# Designing a minibinder against a putative NTP binding protein from Methylophaga

The target is a putative NTP binding protein from Methylophaga that contains a STAS domain; the sequence shown may be one domain of it.

Target sequence: MTVSLDDATQRLIVSDVLTFETVAQNLAQSEPLIAELTTINVDLENVEHSDSAGLALLIQWLRMAKQQDKAIYFSNLPTQMQAMAKASGLETLLPQESL

Starting minibinder, 68 residues: SKRKLKDFIQRIINGEISEKEIDRLMKRYLPEAKKHLDRAHPKFSPAMKMLIILKAAPGAVDLIVDNN

This is the structural model for those sequences.
């Protein structure tokens, strides 16, 4: 499982990798968990590796939150993902919060 | 440009571009990338496929915006 819900904190814990090869599984695992939440807190601390498809997945989670009229925040974006978002001028589209 | 990319992605996030229109734009302007994604991720929505293309090749947004 690379996306799971931490019951104690109500955060989506994303782990392992977010890449072109895994994003379908990451997305599928997230859908039922997001359906249960009223505020979506995505914790990326445990993401070991990501590519540009991983960044696309974060944008897809923004779309889902908007469609479901839910707030979403991203925590602990890995340096690699921050660099990719900044290089594309997209850093400001990702609501980021420290928890 | 980074501004064109950001604005286009924001429209996708906000649901301002329908899935059918996104699919049409990919077929028209990005057919080879669409073929690759249809093979690799056949169950993804047009929006998810477009987001993957735009994050992998941000300059593709200029082709869409400048010809639309």
């Amino acid at each position: 499982m690379t996306v799971s819900l931490d019951d104690a904190t109500q955060r989506l814990i994303v782990s392992d990798v977010l890449t072109f090869e895994t994003v379908a599984q990451n997305l599928a695992q997230s859908e039922p968990l997001i359906a249960e939440l009223t505020t979506i807190n995505v914790d990326l601390e445990n993401v070991e590796h990501s590519d540009s498809a991983g960044l696309a997945l974060l944008i897809q989670w923004l779309r889902m939150a908007k469609q479901q009229d839910k707030a979403i925040y991203f925590s602990n974006l890995p340096t690699q993902m921050q660099a990719m978002a900044k290089a594309s001028g997209l850093e400001t589209l990702l609501p980021q919060e420290s928890l | 440009s980074k501004r064109k990319l950001k604005d286009f992605i924001q429209r996708i996030i906000n649901g301002e571009i329908s899935e059918k229109e996104i699919d049409r734009l990919m077929k028209r302007y990005l057919p080879e990338a669409k073929k690759h994604l249809d093979r690799a991720h056949p169950k993804f929505s047009p929006a998810m496929k477009m987001l993957i293309i735009l994050k992998a090749a941000p300059g593709a947004v200029d082709l869409i915006v400048d010809n639309n």

Every structure and every effect on binding described here is computed from models, and none of it has been tested in the laboratory.

## 1. I13→R with L37→I

This variant changes I13, in the binder's first helix, to arginine and L37, in its third helix, to isoleucine. It is far inferior to the parent sequence by the score, so the starting design stays the parent. In that parent, I13 packs against the target's I59, L62 and R63, while L37 rests on the target's F20. With both changes in place, the model no longer settles on a dependable pose, so there are no new contacts to compare. A likely problem is the arginine, which brings a positive charge to a greasy spot that already borders the target's own R63. The pair was tested together, so the share of each change is unknown.

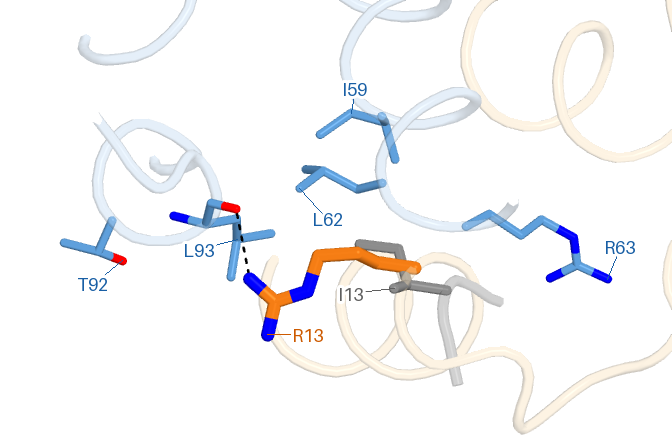
Close-up of I13→R near the target's I59, L62 and R63, with the old side chain in gray, the new one in orange and the target's residues in blue. Dashes in these pictures mark polar contacts in a single prediction; the description keeps to bonds found in a majority of the models.

## 2. F44→L

Here a single change replaces F44, in the loop before the fourth helix, with leucine. Predicted affinity increases, and this variant becomes the new parent sequence. The phenylalanine packs on V23, A24 and L27 of the target; the leucine keeps only A24. Two neighbors on the binder make up some of the difference, as H41 now packs on V23 and M48 on A56. Leucine is still greasy but smaller than phenylalanine, which may let those neighbors sit closer to the target. The gain shows that a side chain with fewer contacts of its own can still belong to a better predicted interface.

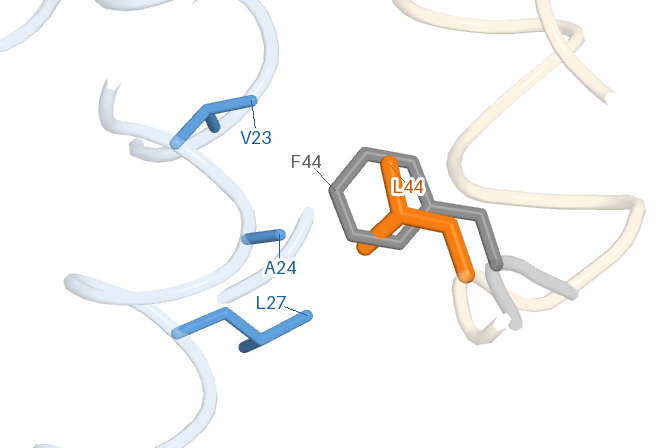
Close-up of F44→L beside the target's V23, A24 and L27.

## 3. I13→D with M48→Q

Two greasy residues turn polar in this variant: I13 in helix 1 becomes aspartate, and M48 in helix 4 becomes glutamine. Predicted affinity falls sharply, and the parent sequence is kept. Before the changes, I13 packs on I59 and L62 of the target, and M48 covers A56, L57 and Q60. Afterwards the model offers no pose that can be trusted. Most of the target residues touched here are nonpolar, so a charge at one position and an amide at the other probably give up favorable greasy packing. Which of the two does more harm cannot be read from this pair.

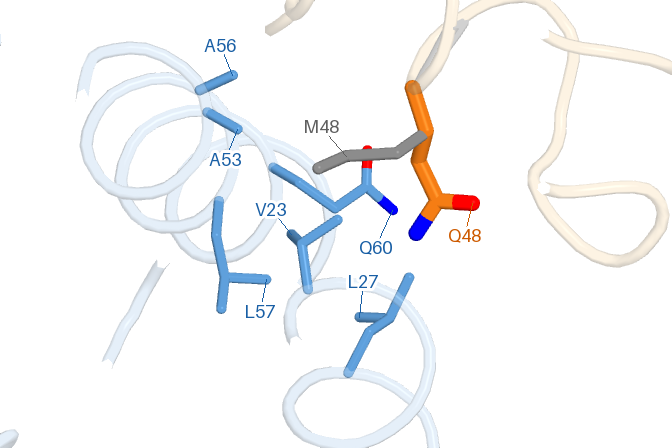
Close-up of M48→Q laid onto the earlier design's pose, near the target's A56, L57 and Q60.

## 4. Q10→Y with I13→W

Both changes sit in helix 1 and both bring in large aromatic rings, tyrosine at position 10 and tryptophan at position 13. The variant is far inferior by the score, and the parent sequence stands. That may surprise, because the new residues find plenty to touch. Q10 makes only slight contact with the target's L93, whereas Y10 packs on it and hydrogen-bonds to T92. W13 packs on L62, R63, K66 and L93 and hydrogen-bonds to the backbone of L62, but it gives up I59. Nearby, K6 loses its hydrogen bond to T92 and its packing on L93. The added bulk may crowd this helix out of its earlier fit.

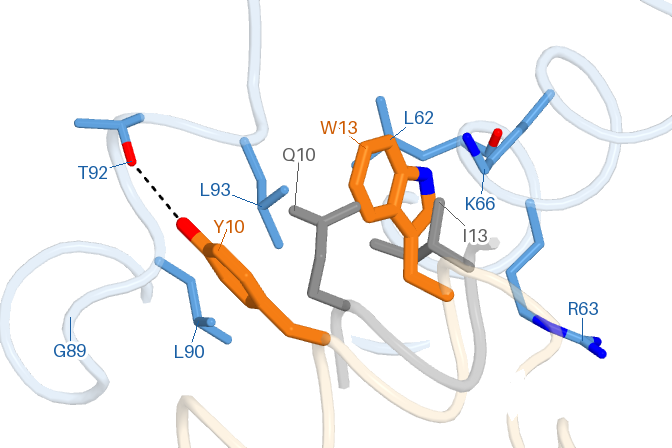
Close-up of Q10→Y and I13→W near the target's L62, R63, K66, T92 and L93.

## 5. L37→V with L44→H

This variant shortens L37 in helix 3 to valine and swaps the loop's L44 for histidine. It is inferior by the score, so the parent sequence remains. L37 packs on F20 of the target, but the smaller V37 hardly reaches it. At position 44, leucine and histidine both pack on A24. Elsewhere, M48 gains V23 and L51 gains A56, while H41 lets go of V23. One reading is that histidine, being more polar, suits the greasy surface around A24 less well than leucine does, but the weakened contact with F20 could contribute too, and the pair does not separate them.

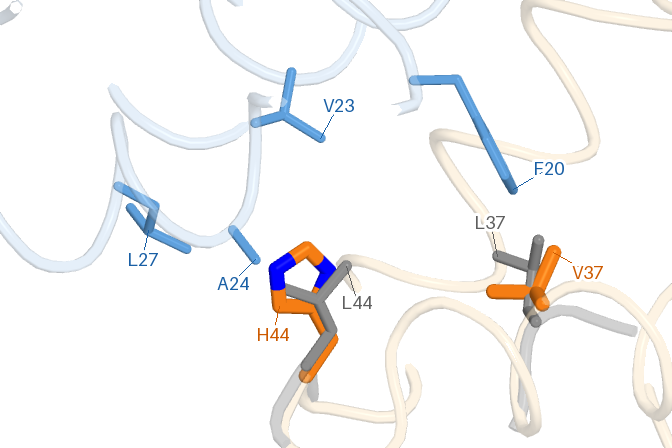
Close-up of L37→V and L44→H near the target's F20, V23 and A24.

## 6. L51→I with I52→L

Two neighbors in helix 4 trade identities here, L51 becoming isoleucine and I52 becoming leucine. Predicted affinity is about the same, and the parent sequence is retained. The contacts do move around. L51 packs on I59 and Q60 of the target, while I51 packs on I59 and A56. I52 leans on F20, while L52 turns to V23, A53 and A56. M48 also loses its contact with L57. Since the side chains are equally greasy and nearly the same size, it is reasonable that the swap costs little overall, with some contacts lost as others form.

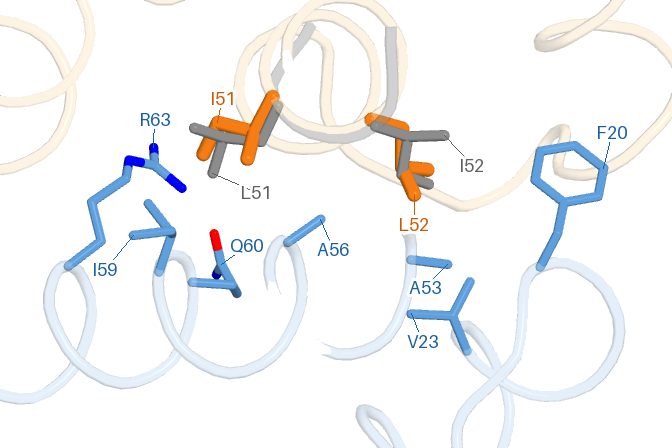
Close-up of L51→I and I52→L near the target's F20, V23, A56, I59 and Q60.

## 7. A40→V

A40, in helix 3, grows into valine. The score barely separates this variant from its parent sequence, which is carried on unchanged. Alanine packs on the target's F20, and so does valine, with no other contact reported to change. The ring of F20 offers a greasy surface that accepts either side chain, and the slightly larger one appears to find nothing extra to hold.

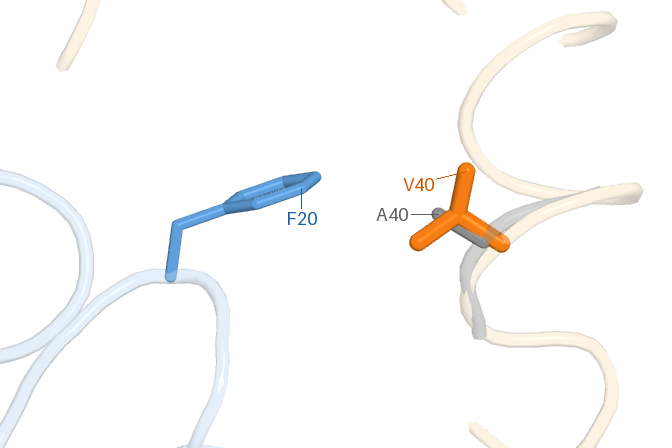
Close-up of A40→V against the target's F20.

## 8. A47→V

The same kind of change, alanine to valine, is now made at position 47 in helix 4. Once more predicted affinity hardly moves, and the parent sequence stays in place. A47 packs on R63 of the target, and V47 does the same. Around it, M48 picks up L27 while H41 loses V23, so one modest greasy contact arrives as another leaves. The slightly larger side chain seems to be tolerated next to R63 without adding anything the model rewards.

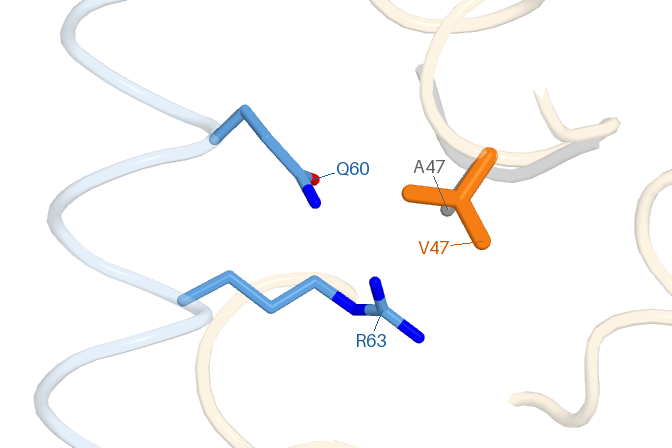
Close-up of A47→V near the target's Q60 and R63.

## 9. I13→F with L37→Y

This variant places an aromatic ring at each of two positions: phenylalanine for I13 in helix 1 and tyrosine for L37 in helix 3. Predicted affinity drops steeply, and the parent sequence is kept. The parent has I13 on I59 and L62 of the target and L37 on F20. With the two rings, the model finds no reliable placement, so the new contacts cannot be described. Phenylalanine is as greasy as the site could ask for, which points to size rather than polarity as the likelier trouble at position 13, though L37→Y may share the blame.

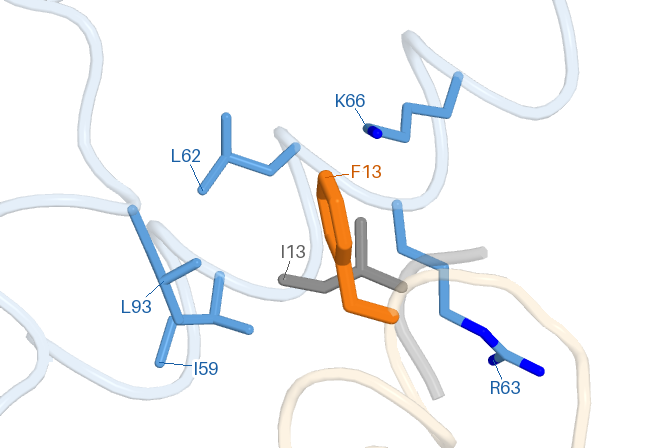
Close-up of I13→F near the target's I59, L62 and R63.

## 10. E19→Q with H41→F

E19, in helix 2, loses its charge by becoming glutamine, and H41, in the loop after helix 3, becomes phenylalanine. The variant is inferior by the score, and the parent sequence holds. E19 forms a salt bridge with the target's R63, but Q19 scarcely meets it. H41 packs on F20, V23 and A24 and also hydrogen-bonds to the backbone of F20; F41 keeps all of that packing and loses the hydrogen bond. Each change therefore removes one polar interaction, and either loss, or both, could account for the decline.

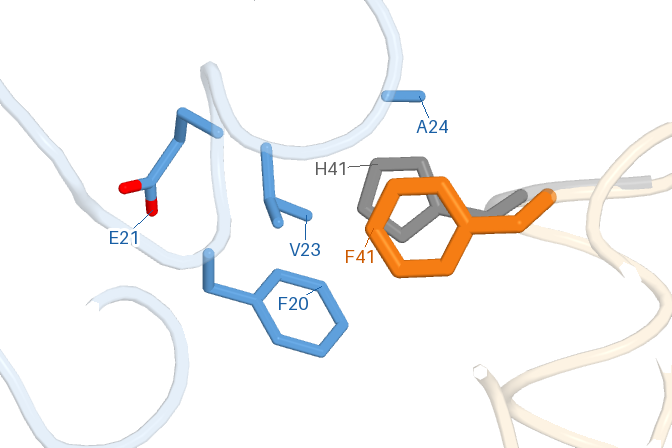
Close-up of H41→F near the target's F20, V23 and A24.

## 11. H41→N with L44→Y

Two loop residues change together, H41 to asparagine and L44 to tyrosine. Predicted affinity falls a long way, leaving the parent sequence in place. N41 only grazes F20 and A24 of the target, and the hydrogen bond that H41 makes to the backbone of F20 is gone. Y44 is busier than the leucine it replaces, packing on V23 and A24 and hydrogen-bonding to the backbone of A24. K2 also gains G89, and I9 gains L93. These additions do not rescue the variant. Asparagine is smaller than histidine and has no ring, which probably explains the lost packing on F20, but the two changes cannot be judged apart.

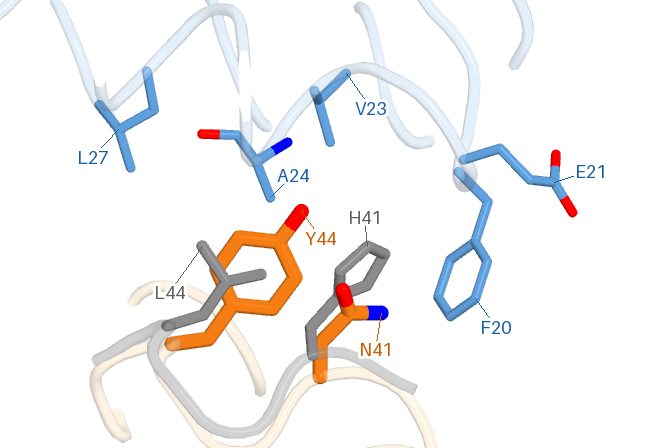
Close-up of H41→N and L44→Y near the target's F20, V23 and A24.

## 12. I12→R with L37→K

Both changes add a positive charge, arginine at position 12 in helix 1 and lysine at position 37 in helix 3. By the score this variant is far inferior, and the parent sequence continues. The backbone of residue 12 hydrogen-bonds to the target's R63 before and after, but the R12 side chain now packs on R63 as well, putting two like charges close together. K37 has no lasting contact with the target, where L37 packs on F20. The whole pose shifts, and A40 and H41 both lose F20. Repulsion between the arginines is a plausible contributor, though the lysine may matter as well.

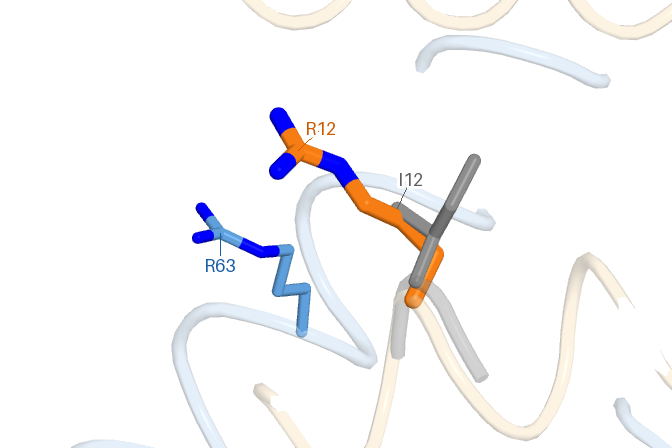
Close-up of I12→R beside the target's R63.

## 13. K6→E with N14→E

Two residues of helix 1 become glutamate in this variant, K6 and N14. Predicted affinity shows no clear change, and the parent sequence is retained. K6 packs on L90 and L93 of the target and hydrogen-bonds to T92; E6 gives all of that up for a faint touch on G89. N14 makes only slight contact with K66, while E14 packs on it and forms a salt bridge. K2, I9 and K55 each lose a contact nearby, and L51 and I52 both gain A56. The new attraction between opposite charges at K66 may offset what is lost around position 6.

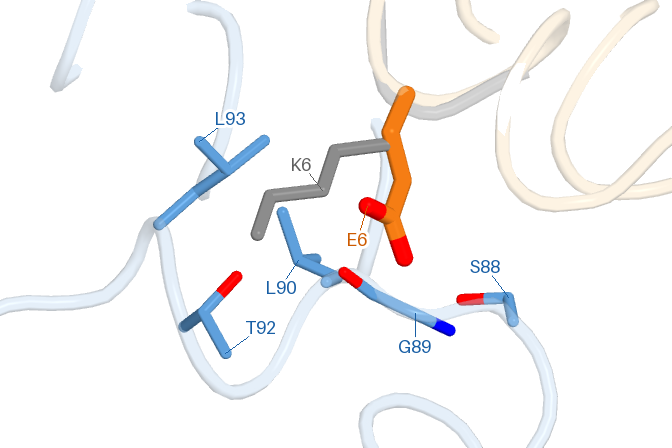
Close-up of K6→E near the target's G89, L90, T92 and L93.

## 14. I9→L

I9, in helix 1, becomes leucine. The variant is neither clearly superior nor clearly inferior, so the parent sequence stays. Isoleucine packs on I59 and L90 of the target; leucine keeps L90 and exchanges I59 for L93. The two side chains have the same size and the same greasy character, and the spot seems to accept either shape.

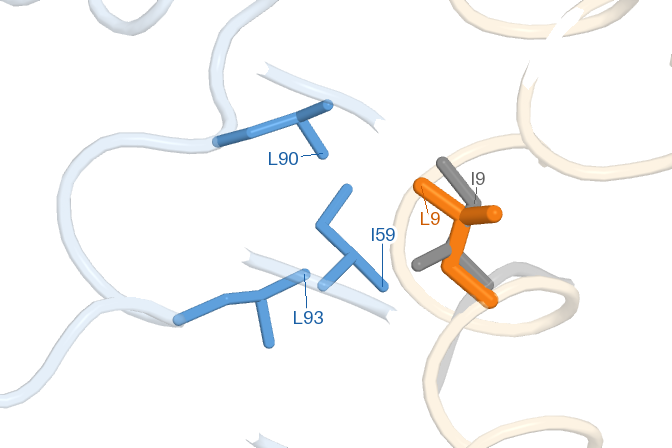
Close-up of I9→L near the target's I59, L90 and L93.

## 15. S45→Q

In the loop leading to helix 4, S45 becomes glutamine. Predicted affinity falls sharply, and the parent sequence remains. The serine hardly touches the target, with only a slight brush against R63, and the glutamine has no steady contact at all. Yet the pose shifts: L37 and A40 lose F20, and H41 loses its hydrogen bond to the backbone of F20, while K2, I9 and I12 gain contacts at A87, L93 and R63. The greater size of glutamine may be what disturbs the loop, but the contacts do not show why so quiet a position matters so much.

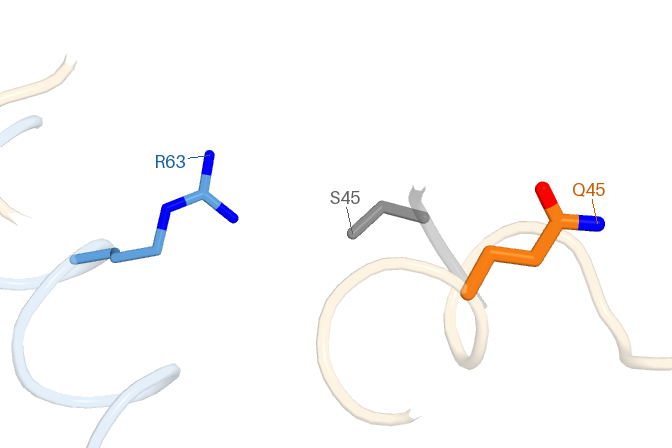
Close-up of S45→Q near the target's R63.

## 16. L5→M with I9→K

This variant changes two residues of helix 1, L5 to methionine and I9 to lysine. It is far inferior by the score, and the parent sequence is kept. L5 makes slight contact with the target's S88, and M5 makes no lasting contact. I9 packs on I59 and L90, whereas K9 hydrogen-bonds to the backbone of S88 instead. K2 loses both its hydrogen bond to the backbone of A87 and its packing on S88. Trading greasy packing for a charged side chain is a likely cost, which one hydrogen bond appears not to repay, although L5→M may also play a part.

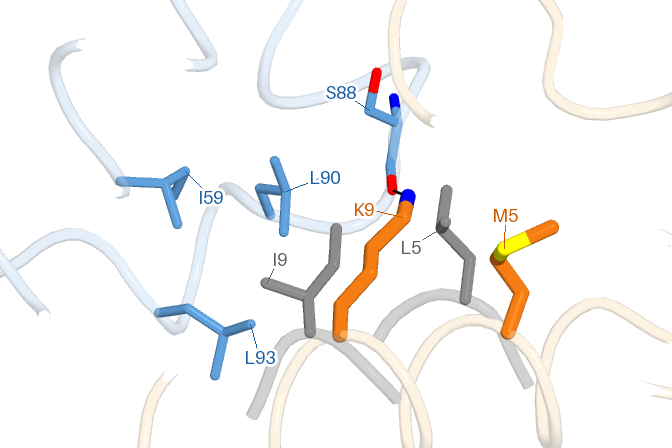
Close-up of L5→M and I9→K near the target's I59, S88 and L90.

## 17. L37→E

L37, in helix 3, becomes glutamate, with nothing else altered. Predicted affinity stays about level, and the parent sequence is carried on. L37 packs on F20 of the target, and E37 still does; H36, next door, begins to pack on F20 too. Losing a greasy side chain here might be expected to cost more, but the contact with F20 survives the added charge, which may be why the score hardly changes.

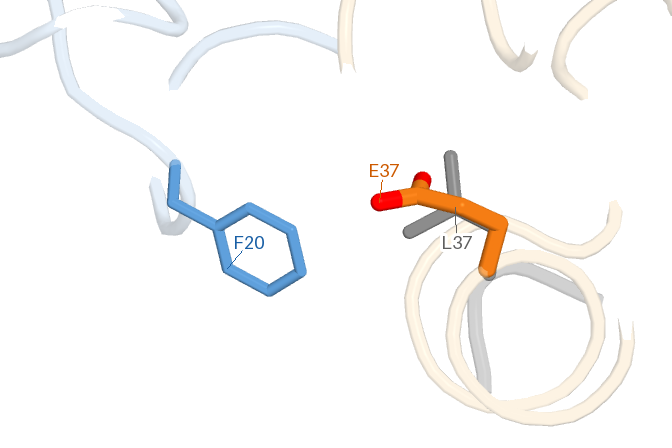
Close-up of L37→E against the target's F20.

## 18. M48→F with K55→A

Two positions in helix 4 change, M48 to phenylalanine and K55 to alanine. Predicted affinity rises, and this variant replaces its predecessor as the parent sequence. M48 packs on A56, L57 and Q60 of the target; F48 keeps all three and adds V23 and L27. K55 gives up a good deal, since A55 retains S52 and A56 but loses L55, I59, L90 and the hydrogen bond to S88. L5 now packs on S88 and L90, and K2 gains G89. The broad aromatic ring suits this largely greasy patch and may drive the gain, but the two changes arrive together and cannot be credited separately.

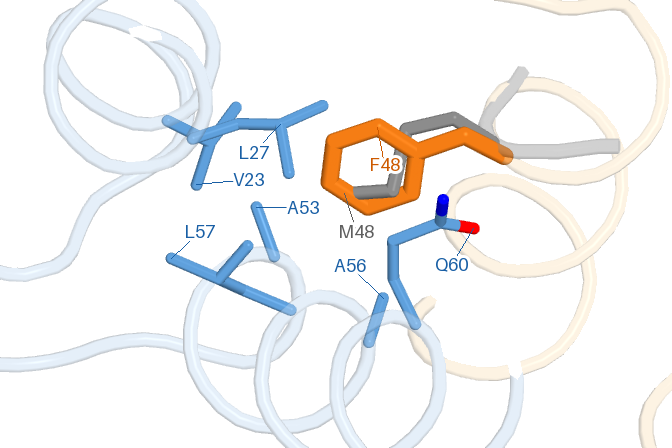
Close-up of M48→F near the target's V23, L27, A56, L57 and Q60.

## 19. I13→V with E19→Y

Against the new parent, I13 in helix 1 becomes valine and E19 in helix 2 becomes tyrosine. Predicted affinity is about unchanged, and the parent sequence is not replaced. I13 packs on I59, L62 and K66 of the target, while the smaller V13 keeps only L62. E19 holds R63 through a salt bridge; Y19 holds it through a hydrogen bond and packing. Tyrosine thus offers R63 a different but still substantial partner, which may balance the thinner packing at position 13.

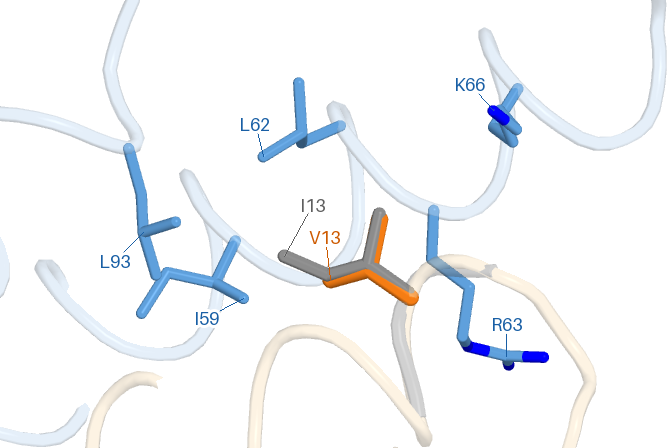
Close-up of I13→V near the target's I59, L62, R63 and K66.

## The best design

The best design overall is the parent from the last comparison. It carries F44→L, M48→F and K55→A, and its predicted affinity is far higher than that of the starting design.

Final design: SKRKLKDFIQRIINGEISEKEIDRLMKRYLPEAKKHLDRAHPKLSPAFKMLIILAAAPGAVDLIVDNN

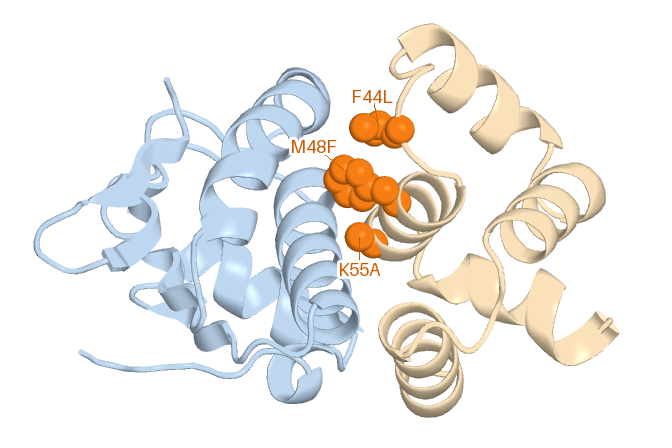
The whole final complex, with the target in pale blue, the binder in pale orange and the side chains that differ from the start shown as orange spheres.

## What this target wants from a binder

The predictions favor a mostly greasy interface with a few well-placed polar contacts. In helix 1, position 9 accepts isoleucine or leucine against L90 and its neighbors, while lysine appears in a variant that does far worse. Position 13 seems to want a mid-sized greasy side chain: isoleucine serves, and valine is tolerated alongside E19→Y. Charged or large aromatic residues there appear only in poor variants, though always with a second change.

In helix 4, position 48 faces the patch formed by V23, L27, A56, L57 and Q60. Phenylalanine looks well suited to it, with the caution that it came with K55→A. At position 44, leucine is the clearest lesson, since it beats phenylalanine on its own; histidine and tyrosine occur only in weaker pairs.

Around F20, H41 is worth keeping for its packing and its hydrogen bond, as both variants that replace it fare worse, if never alone. Position 37 is more forgiving, because glutamate alone does no clear harm. Facing R63, position 19 should offer a real partner, either glutamate or perhaps tyrosine, and extra positive charge near that arginine is best avoided. Finally, S45 is best left small: it touches little, yet enlarging it is predicted to be very costly.